Editing a minibinder against a MarR-type helix-turn-helix protein

The target is an HTH marR-type domain-containing protein from Alteromonadales, and the sequence shown may be just one domain of it.

Target sequence: MQNMPSIKRCTREELAPEQDLGRLVSFLRSRLAIHVDAKLLPMDLTSAQYIVVVLLARESVNTLAGLCEYMVYDRGAMSRLLNRLEEKGLIIKTQCELDKRSTILCLSEKGKALCPEIMPVVNEVYAQALNGFSEPEKNQIIDLLFKAINNLDTLPEIPPHK

The binder has 66 residues and starts as: LEEVFAVIEGYSEDDAEEIFFNYMKTMIAYYANSGLGYTPEDLAELERYFRSAFEEYMRRRRRRRQ

In silico complex, binder last:
Amino acid sequence: MQNMPSIKRCTREELAPEQDLGRLVSFLRSRLAIHVDAKLLPMDLTSAQYIVVVLLARESVNTLAGLCEYMVYDRGAMSRLLNRLEEKGLIIKTQCELDKRSTILCLSEKGKALCPEIMPVVNEVYAQALNGFSEPEKNQIIDLLFKAINNLDTLPEIPPHK
Amino acid sequence: LEEVFAVIEGYSEDDAEEIFFNYMKTMIAYYANSGLGYTPEDLAELERYFRSAFEEYMRRRRRRRQ
């Protein structure tokens, strides 16, 4: 593995914003996920698993396909994650009577009981990531991220893989 | 890699694998977007490096826990 840069260092040097965006987003995502994992270990959850639990608690998504779209996960990876949540007793899978390839997901009673404990732990990590930000800065970073996401949503539909 | 291995040490093998592969995918994306001229061949070699490192870590972890 020749020429690997230091994983712990990310610097704002000599690149146009368009060249930095992808790497900064990837790096921030990785840093947040690892710190969330570290905080969630006592609850026997990974950072990806907590997102599924919270989404199911909010009842905004209840299918494998919906979770894949929301979390940008492939079906295989999501299926394995859901199996682990089921093995932990946190979710219940039921087959849709109208479409037997569709699985309906909901929290178990254990999952519902766990959910209120998750977000305070996760929010502690987010607060650390935003340490030293003014309130206008916090609002600005969120607004700018939404603006970038909305720009991508106006692009032409991505063609199916052949 | 020492940081992610420290994080996953307390997780089950299946959860450790999930965390590591998500980490690996994100780091591959980081290098792909770095502006340092990584080719698809370079990125494939980097993926093999991450996978090999994880396999070695898991082998040592299992030995420690016998």

The target's site is mostly helical. One stretch runs from G22 through F27 and I34 to L41. Beyond it lie a loop carrying D44, L45 and T46, and a polar patch with Q49, R84 and K88. The binder's first two helices and their connecting loop cover these areas, while its third helix meets the target near M4.

All structures and effects on binding described here are computed, not measured. Each candidate is made from the best design so far, called the incumbent, and compared with it. Edits carry forward only when a candidate becomes the incumbent.

Problem 1. Binder A29 grazes target S26, binder Y30 rests against target R23 and F27, and binder Y49 lies on target M4. What do A29→R, Y30→Q and Y49→E do together?

Solution. The set is predicted to be neutral, so the incumbent stays. The new Q30 contacts target I7 and F27 and hydrogen-bonds to S26, while binder R29 and E49 make only glancing contact. Neither tyrosine seems indispensable, though gains and losses could be cancelling.

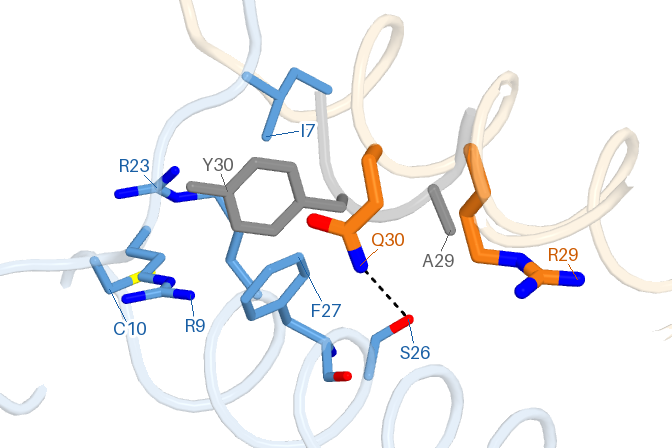
Binder edits Y30→Q and A29→R, with old side chains in gray, new ones in orange, and target residues including I7, R23, S26 and F27 in blue. Only one of the repeated predictions is pictured each time, with dashes for its possible hydrogen bonds; some don't hold up in repeat predictions, and the text doesn't count them.

Problem 2. Binder E18 hydrogen-bonds to target T46 and Q49, touches L81 and forms a salt bridge with R84. How does E18→Q fare?

Solution. It is predicted to weaken binding. Glutamine only brushes target A48, Q49, Y73 and L81, and binder V7 loses contact with target I34. Since the two side chains are similar in size, the negative charge probably holds this one in place.

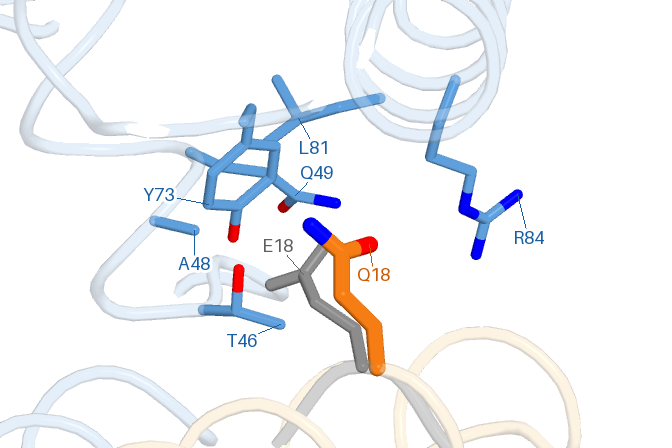
Binder edit E18→Q with target T46, Q49, L81 and R84.

Problem 3. Binder Y11 hydrogen-bonds to the target backbone at D37, L41 and L45 and leans on T46. Binder Y23 contacts target I34, and binder Y31 grazes target I7. What follows from Y11→I, Y23→S and Y31→D?

Solution. The candidate scores far below the incumbent and cannot be placed reliably on the target. Isoleucine has no hydroxyl for those backbone hydrogen bonds, which is a plausible cause, but the other edits may contribute.

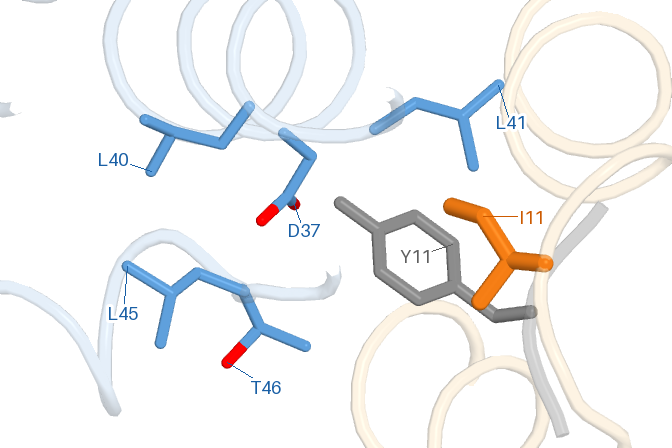
Binder edit Y11→I with target D37, L41, L45 and T46.

Problem 4. Binder D15 forms salt bridges with target R84 and K88 and hydrogen-bonds to Q49. Binder I19 sits against target D37 and T46, and binder Y49 against target M4. What is the effect of D15→E, I19→F and Y49→F?

Solution. Together they are expected to reduce affinity sharply, and no dependable bound arrangement emerges. The larger side chains at binder positions 15 and 19 may crowd the area around target T46, though this candidate cannot separate them.

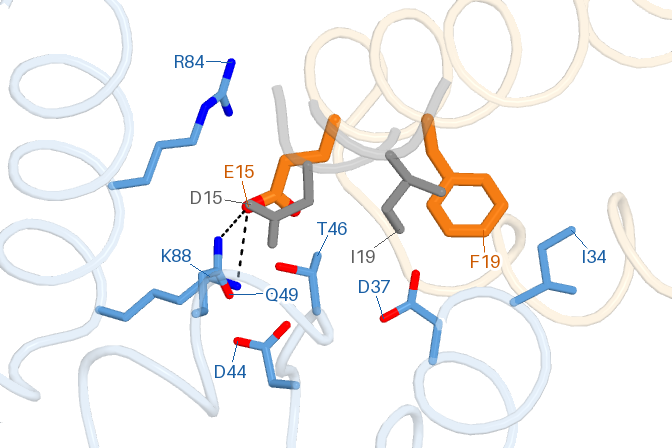
Binder edits D15→E and I19→F with target D37, T46, R84 and K88.

Problem 5. Binder A29 lies just within reach of target S26. Does A29→N matter?

Solution. The edit is predicted to be neutral and is not kept. Asparagine also only skims target S26, although binder T26 gains a hydrogen bond to target R29. The edited position appears peripheral.

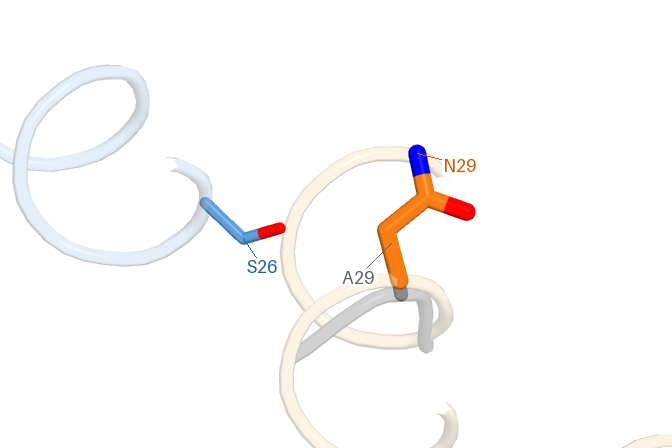
Binder edit A29→N with target S26.

Problem 6. Binder I19 nestles against target D37 and T46. What happens with I19→W alone?

Solution. This is predicted to be strongly deleterious, leaving the binder's placement uncertain. The space probably cannot hold a bulky ring, which would also fit the earlier candidate with phenylalanine here.

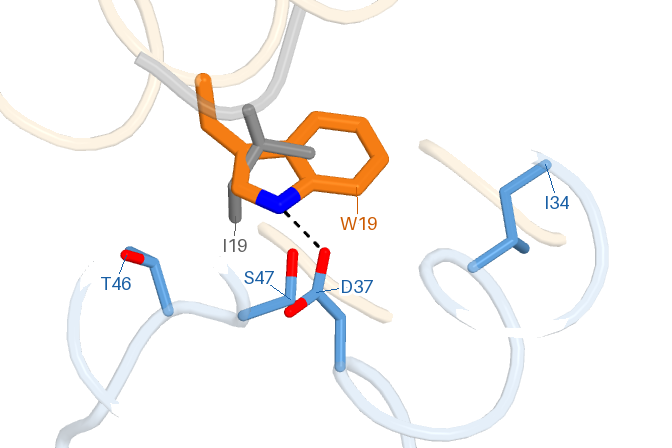
Binder edit I19→W with target I34, D37, T46 and S47.

Problem 7. Binder E3 pairs with target R31, binder E18 pairs with target R84, and binder E45 touches target M1. How do E3→Q, E18→R and E45→A perform?

Solution. They are predicted to weaken binding greatly, with no trustworthy complex to inspect. Putting a positive charge near target R84 is a likely cause, given the result for E18→Q, but the salt bridge to target R31 also loses its acid.

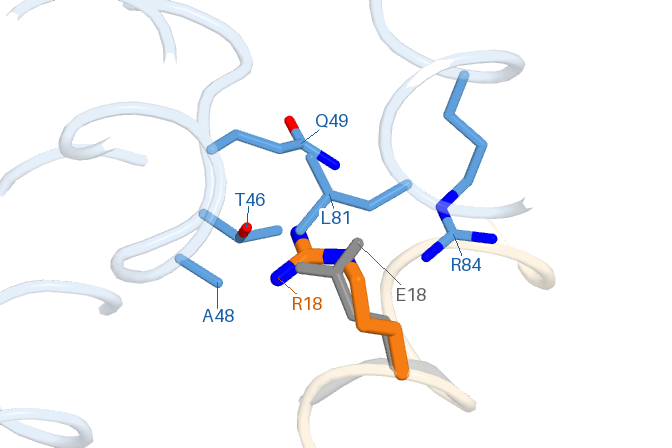
Binder edit E18→R, overlaid on the incumbent's pose, with target T46, Q49 and R84.

Problem 8. Binder E3 has its salt bridge to target R31, binder V7 contacts target I34, D37 and A38, and binder Y31 skims target I7. What comes of E3→R, V7→I and Y31→R?

Solution. This candidate scores below the incumbent. Binder R3 hydrogen-bonds to target H35 but sits near the like charge of target R31. The new isoleucine loses target D37, and the arginine at binder position 31 makes only faint contacts. Charge repulsion may outweigh the contacts gained, although no edit is isolated.

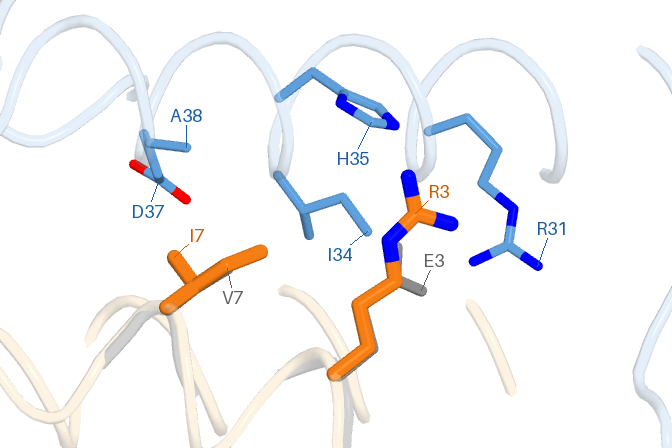
Binder edits V7→I and E3→R with target R31, I34, H35, D37 and A38.

Problem 9. Binder S34, in a loop, lightly touches target R23. What does S34→G change?

Solution. Affinity is expected to stay about the same, and the incumbent remains. Glycine merely grazes target Q19 and D20, suggesting that the serine side chain contributes little.

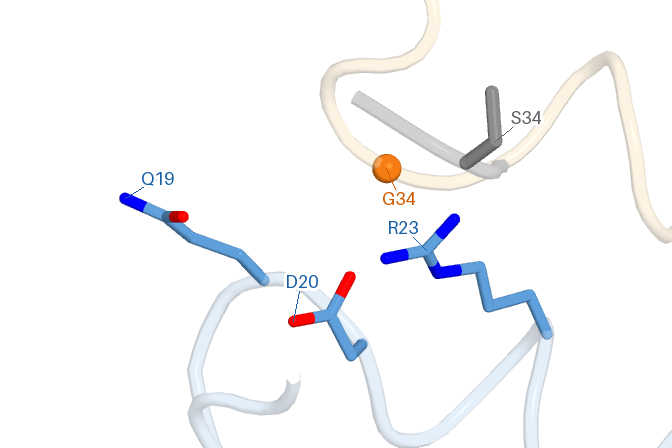
Binder edit S34→G with target Q19, D20 and R23.

Problem 10. Binder N33, at the end of the second helix, rests on target G22 and R23. Where does N33→S rank?

Solution. It scores about level with the incumbent and is set aside. Serine keeps both contacts, so a smaller side chain apparently serves equally well.

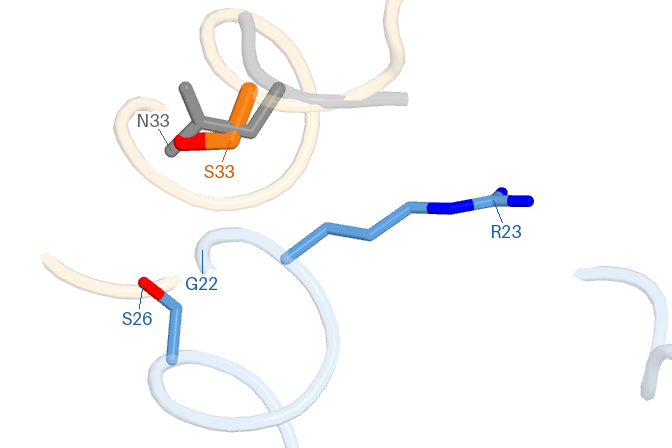
Binder edit N33→S with target G22, R23 and S26.

Problem 11. Binder T26, in the second helix, lies against target S26 and S30. What is the result of T26→D?

Solution. The edit is predicted to strengthen binding, and this candidate becomes the incumbent. Aspartate keeps contact with target S30 and forms a salt bridge with target R29. Elsewhere, binder M27 now meets target F27, and binder Y30 hydrogen-bonds to target R23. The new charge pair, which neutral threonine cannot offer, is the likeliest reason for the gain.

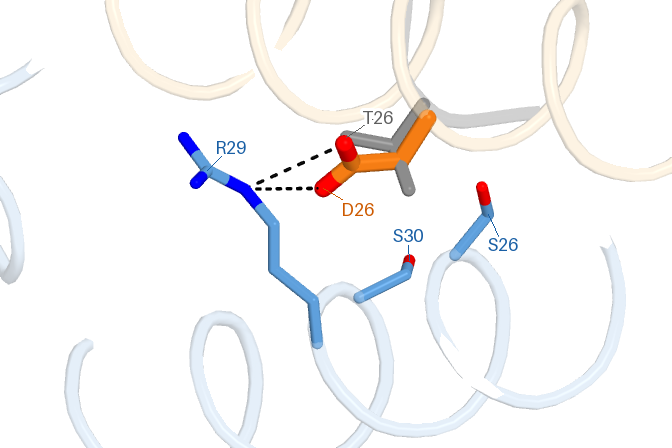
Binder edit T26→D with target S26, R29 and S30.

Problem 12. Binder Y11 hydrogen-bonds to the target backbone at D37, L41 and L45. Binder Y30 now contacts target C10, R23 and F27, and binder Y49 touches target M4. How do Y11→L, Y30→D and Y49→V fare?

Solution. The combination is expected to reduce affinity greatly, and its position on the target is unresolved. As with isoleucine, leucine at binder position 11 is hydrophobic but lacks tyrosine's hydroxyl. That shared loss is suggestive, though both candidates carry other edits.

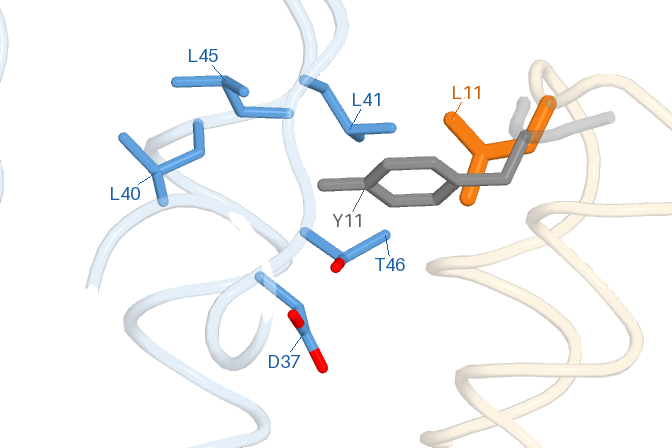
Binder edit Y11→L with target D37, L41, L45 and T46.

Problem 13. Binder D15 bridges target R84 and K88, touches T46, hydrogen-bonds to Q49 and lies near the acidic D44. What does D15→E do by itself?

Solution. It scores far below the incumbent. Glutamate keeps most of those contacts but loses the salt bridge to target R84. Among other losses, binder E18 no longer touches target L81. With the charge unchanged, the extra methylene group probably disturbs a closely fitted polar network.

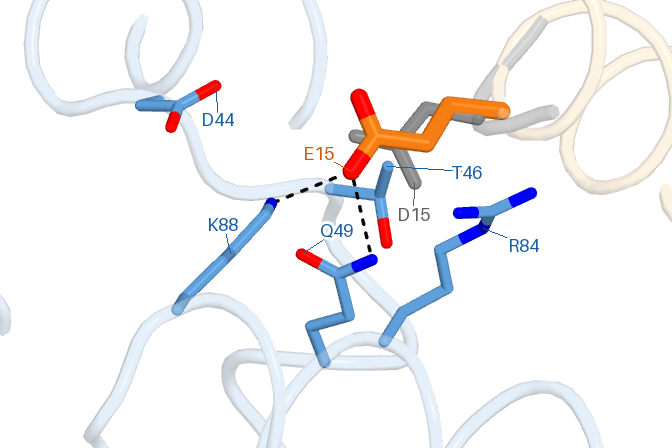
Binder edit D15→E with target D44, T46, Q49, R84 and K88.

Problem 14. Binder G10 brushes target L41, binder I19 contacts target D37 and T46, and binder D26 pairs with target R29. What about G10→M, I19→K and D26→Q?

Solution. These edits are predicted to be strongly deleterious, and they yield no reliable bound structure. Glutamine gives up the charge facing target R29, lysine brings a charge into a seemingly snug space, and methionine may restrict the binder's loop. Any of these could be responsible.

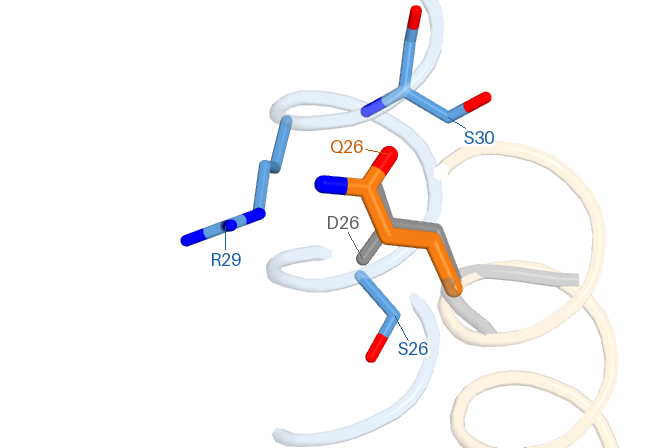
Binder edit D26→Q, overlaid on the incumbent's pose, with target S26, R29 and S30.

Problem 15. Binder D14 leans on target R84, with which binder D15 and E18 both form salt bridges. How does a candidate with D14→K, D15→H and E18→Q compare?

Solution. It is predicted to weaken binding severely, and its contacts cannot be assigned with confidence. Removing the acidic cluster probably leaves target R84 and K88 without partners, consistent with the single edits at binder positions 15 and 18.

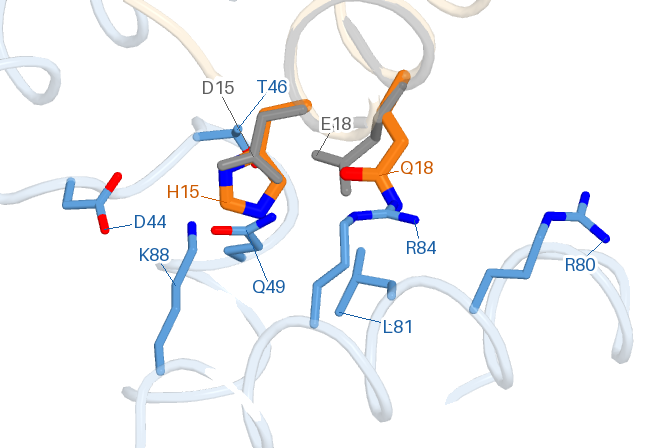
Binder edits E18→Q and D15→H, overlaid on the incumbent's pose, with target T46, Q49, R84 and K88.

Problem 16. Binder D15 pairs with target R84 and K88, binder N33 rests on target G22 and R23, and binder E45 now only skims target M1, Q2 and N3. What do D15→E, N33→A and E45→F produce?

Solution. The result scores far below the incumbent. Alanine preserves the asparagine's contacts and phenylalanine settles against target N3. However, binder E15 again lacks the salt bridge to target R84, and binder E18 loses its hydrogen bond to target Q49. Judging by its effect alone, D15→E could account for the drop.

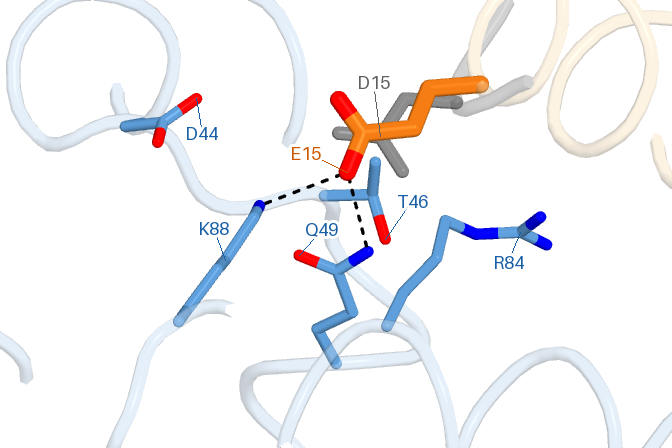
Binder edit D15→E with target T46, Q49, R84 and K88.

Problem 17. Binder Y30 contacts target C10, R23 and F27, with a hydrogen bond to R23. Binder L1 and A53 have no lasting contact with the target. What is the effect of L1→M, Y30→A and A53→E?

Solution. The set is expected to enhance affinity, and all three edits join D26 in the new incumbent. Binder A30 only grazes target R23, S26 and F27, binder M1 and E53 find no steady partner, and binder L46 loses contact with target P5. The contacts do not explain the gain, and no single edit can take the credit.

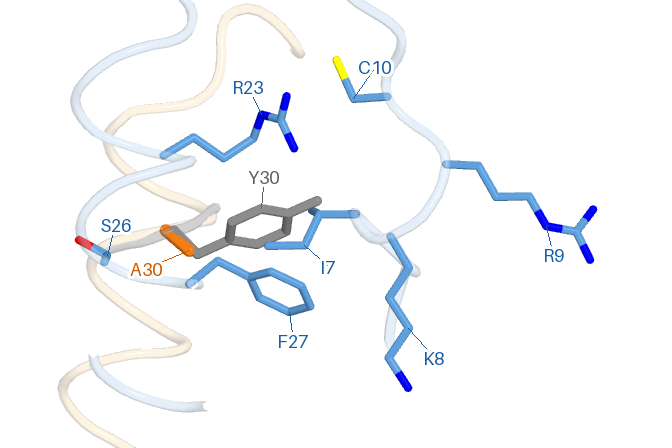
Binder edit Y30→A with target C10, R23, S26 and F27.

Problem 18. In this incumbent, binder E45 in the third helix has no stable target contact. Does E45→Q make a difference?

Solution. It is predicted to be neutral and is not adopted. Glutamine reaches target M4, and binder L36 meets target L15, but these outlying contacts seem to add little.

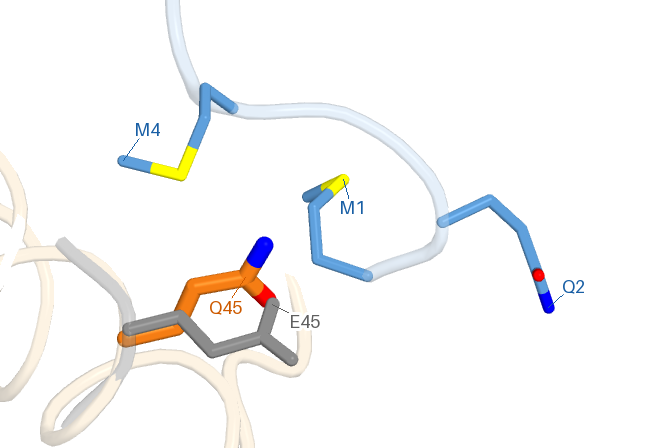
Binder edit E45→Q with target M1, Q2 and M4.

Problem 19. Binder K25, in the second helix, makes no persistent contact with the target. How does K25→R fare?

Solution. The candidate scores about the same as the incumbent, which stays. Arginine comes near target R29, a like charge, and apparently brings neither a useful interaction nor much penalty.

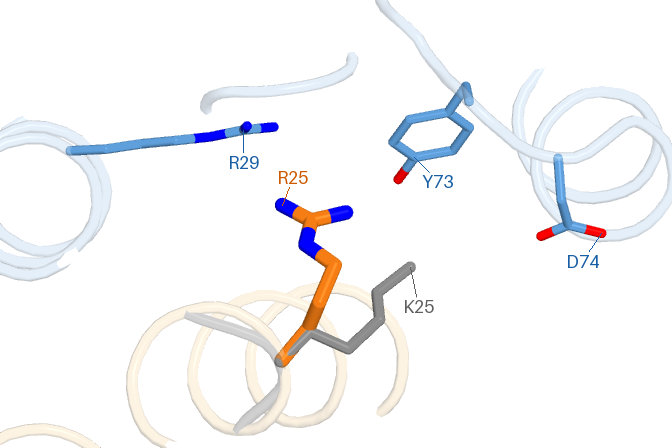
Binder edit K25→R with target R29, Y73 and D74.

The best design overall is the candidate from Problem 17, carrying L1→M, T26→D, Y30→A and A53→E. It scores far above the starting design, and its interface is predicted with confidence.

Final sequence: MEEVFAVIEGYSEDDAEEIFFNYMKDMIAAYANSGLGYTPEDLAELERYFRSEFEEYMRRRRRRRQ

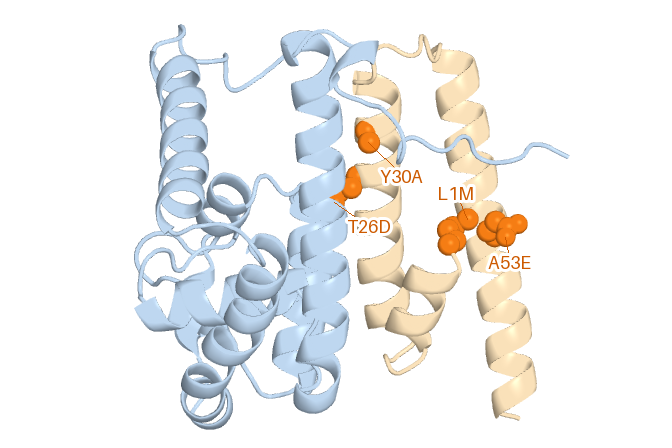
The whole final complex, with the target in pale blue, the binder in pale orange and side chains that differ from the start as orange spheres.

The predictions favor a binder that meets this target's basic residues with well-placed acids. The clearest cases are aspartate at binder position 15, facing target R84 and K88; glutamate at 18, joining target T46, Q49 and R84; and aspartate at 26, paired with target R29. Binder E3 opposite target R31 fits the pattern, though it is edited only in combinations.

Between these charge pairs, the predictions favor a compact hydrophobic residue such as isoleucine at binder position 19, against target D37 and T46. Less directly, they support tyrosine at position 11, whose hydroxyl can reach the target backbone. Binder V4, V7 and Y23 cover target I34 in the modelled complex. Binder position 30 needs no aromatic ring, and positions 25, 29, 33, 34 and 45 each tolerate the single edit tried there.

For predicted affinity, the changes to avoid are lengthening binder D15, neutralizing E18 and putting a bulky ring in place of I19. Combined edits also argue against replacing binder Y11 with an aliphatic residue or placing positive charges opposite target R31 and R84.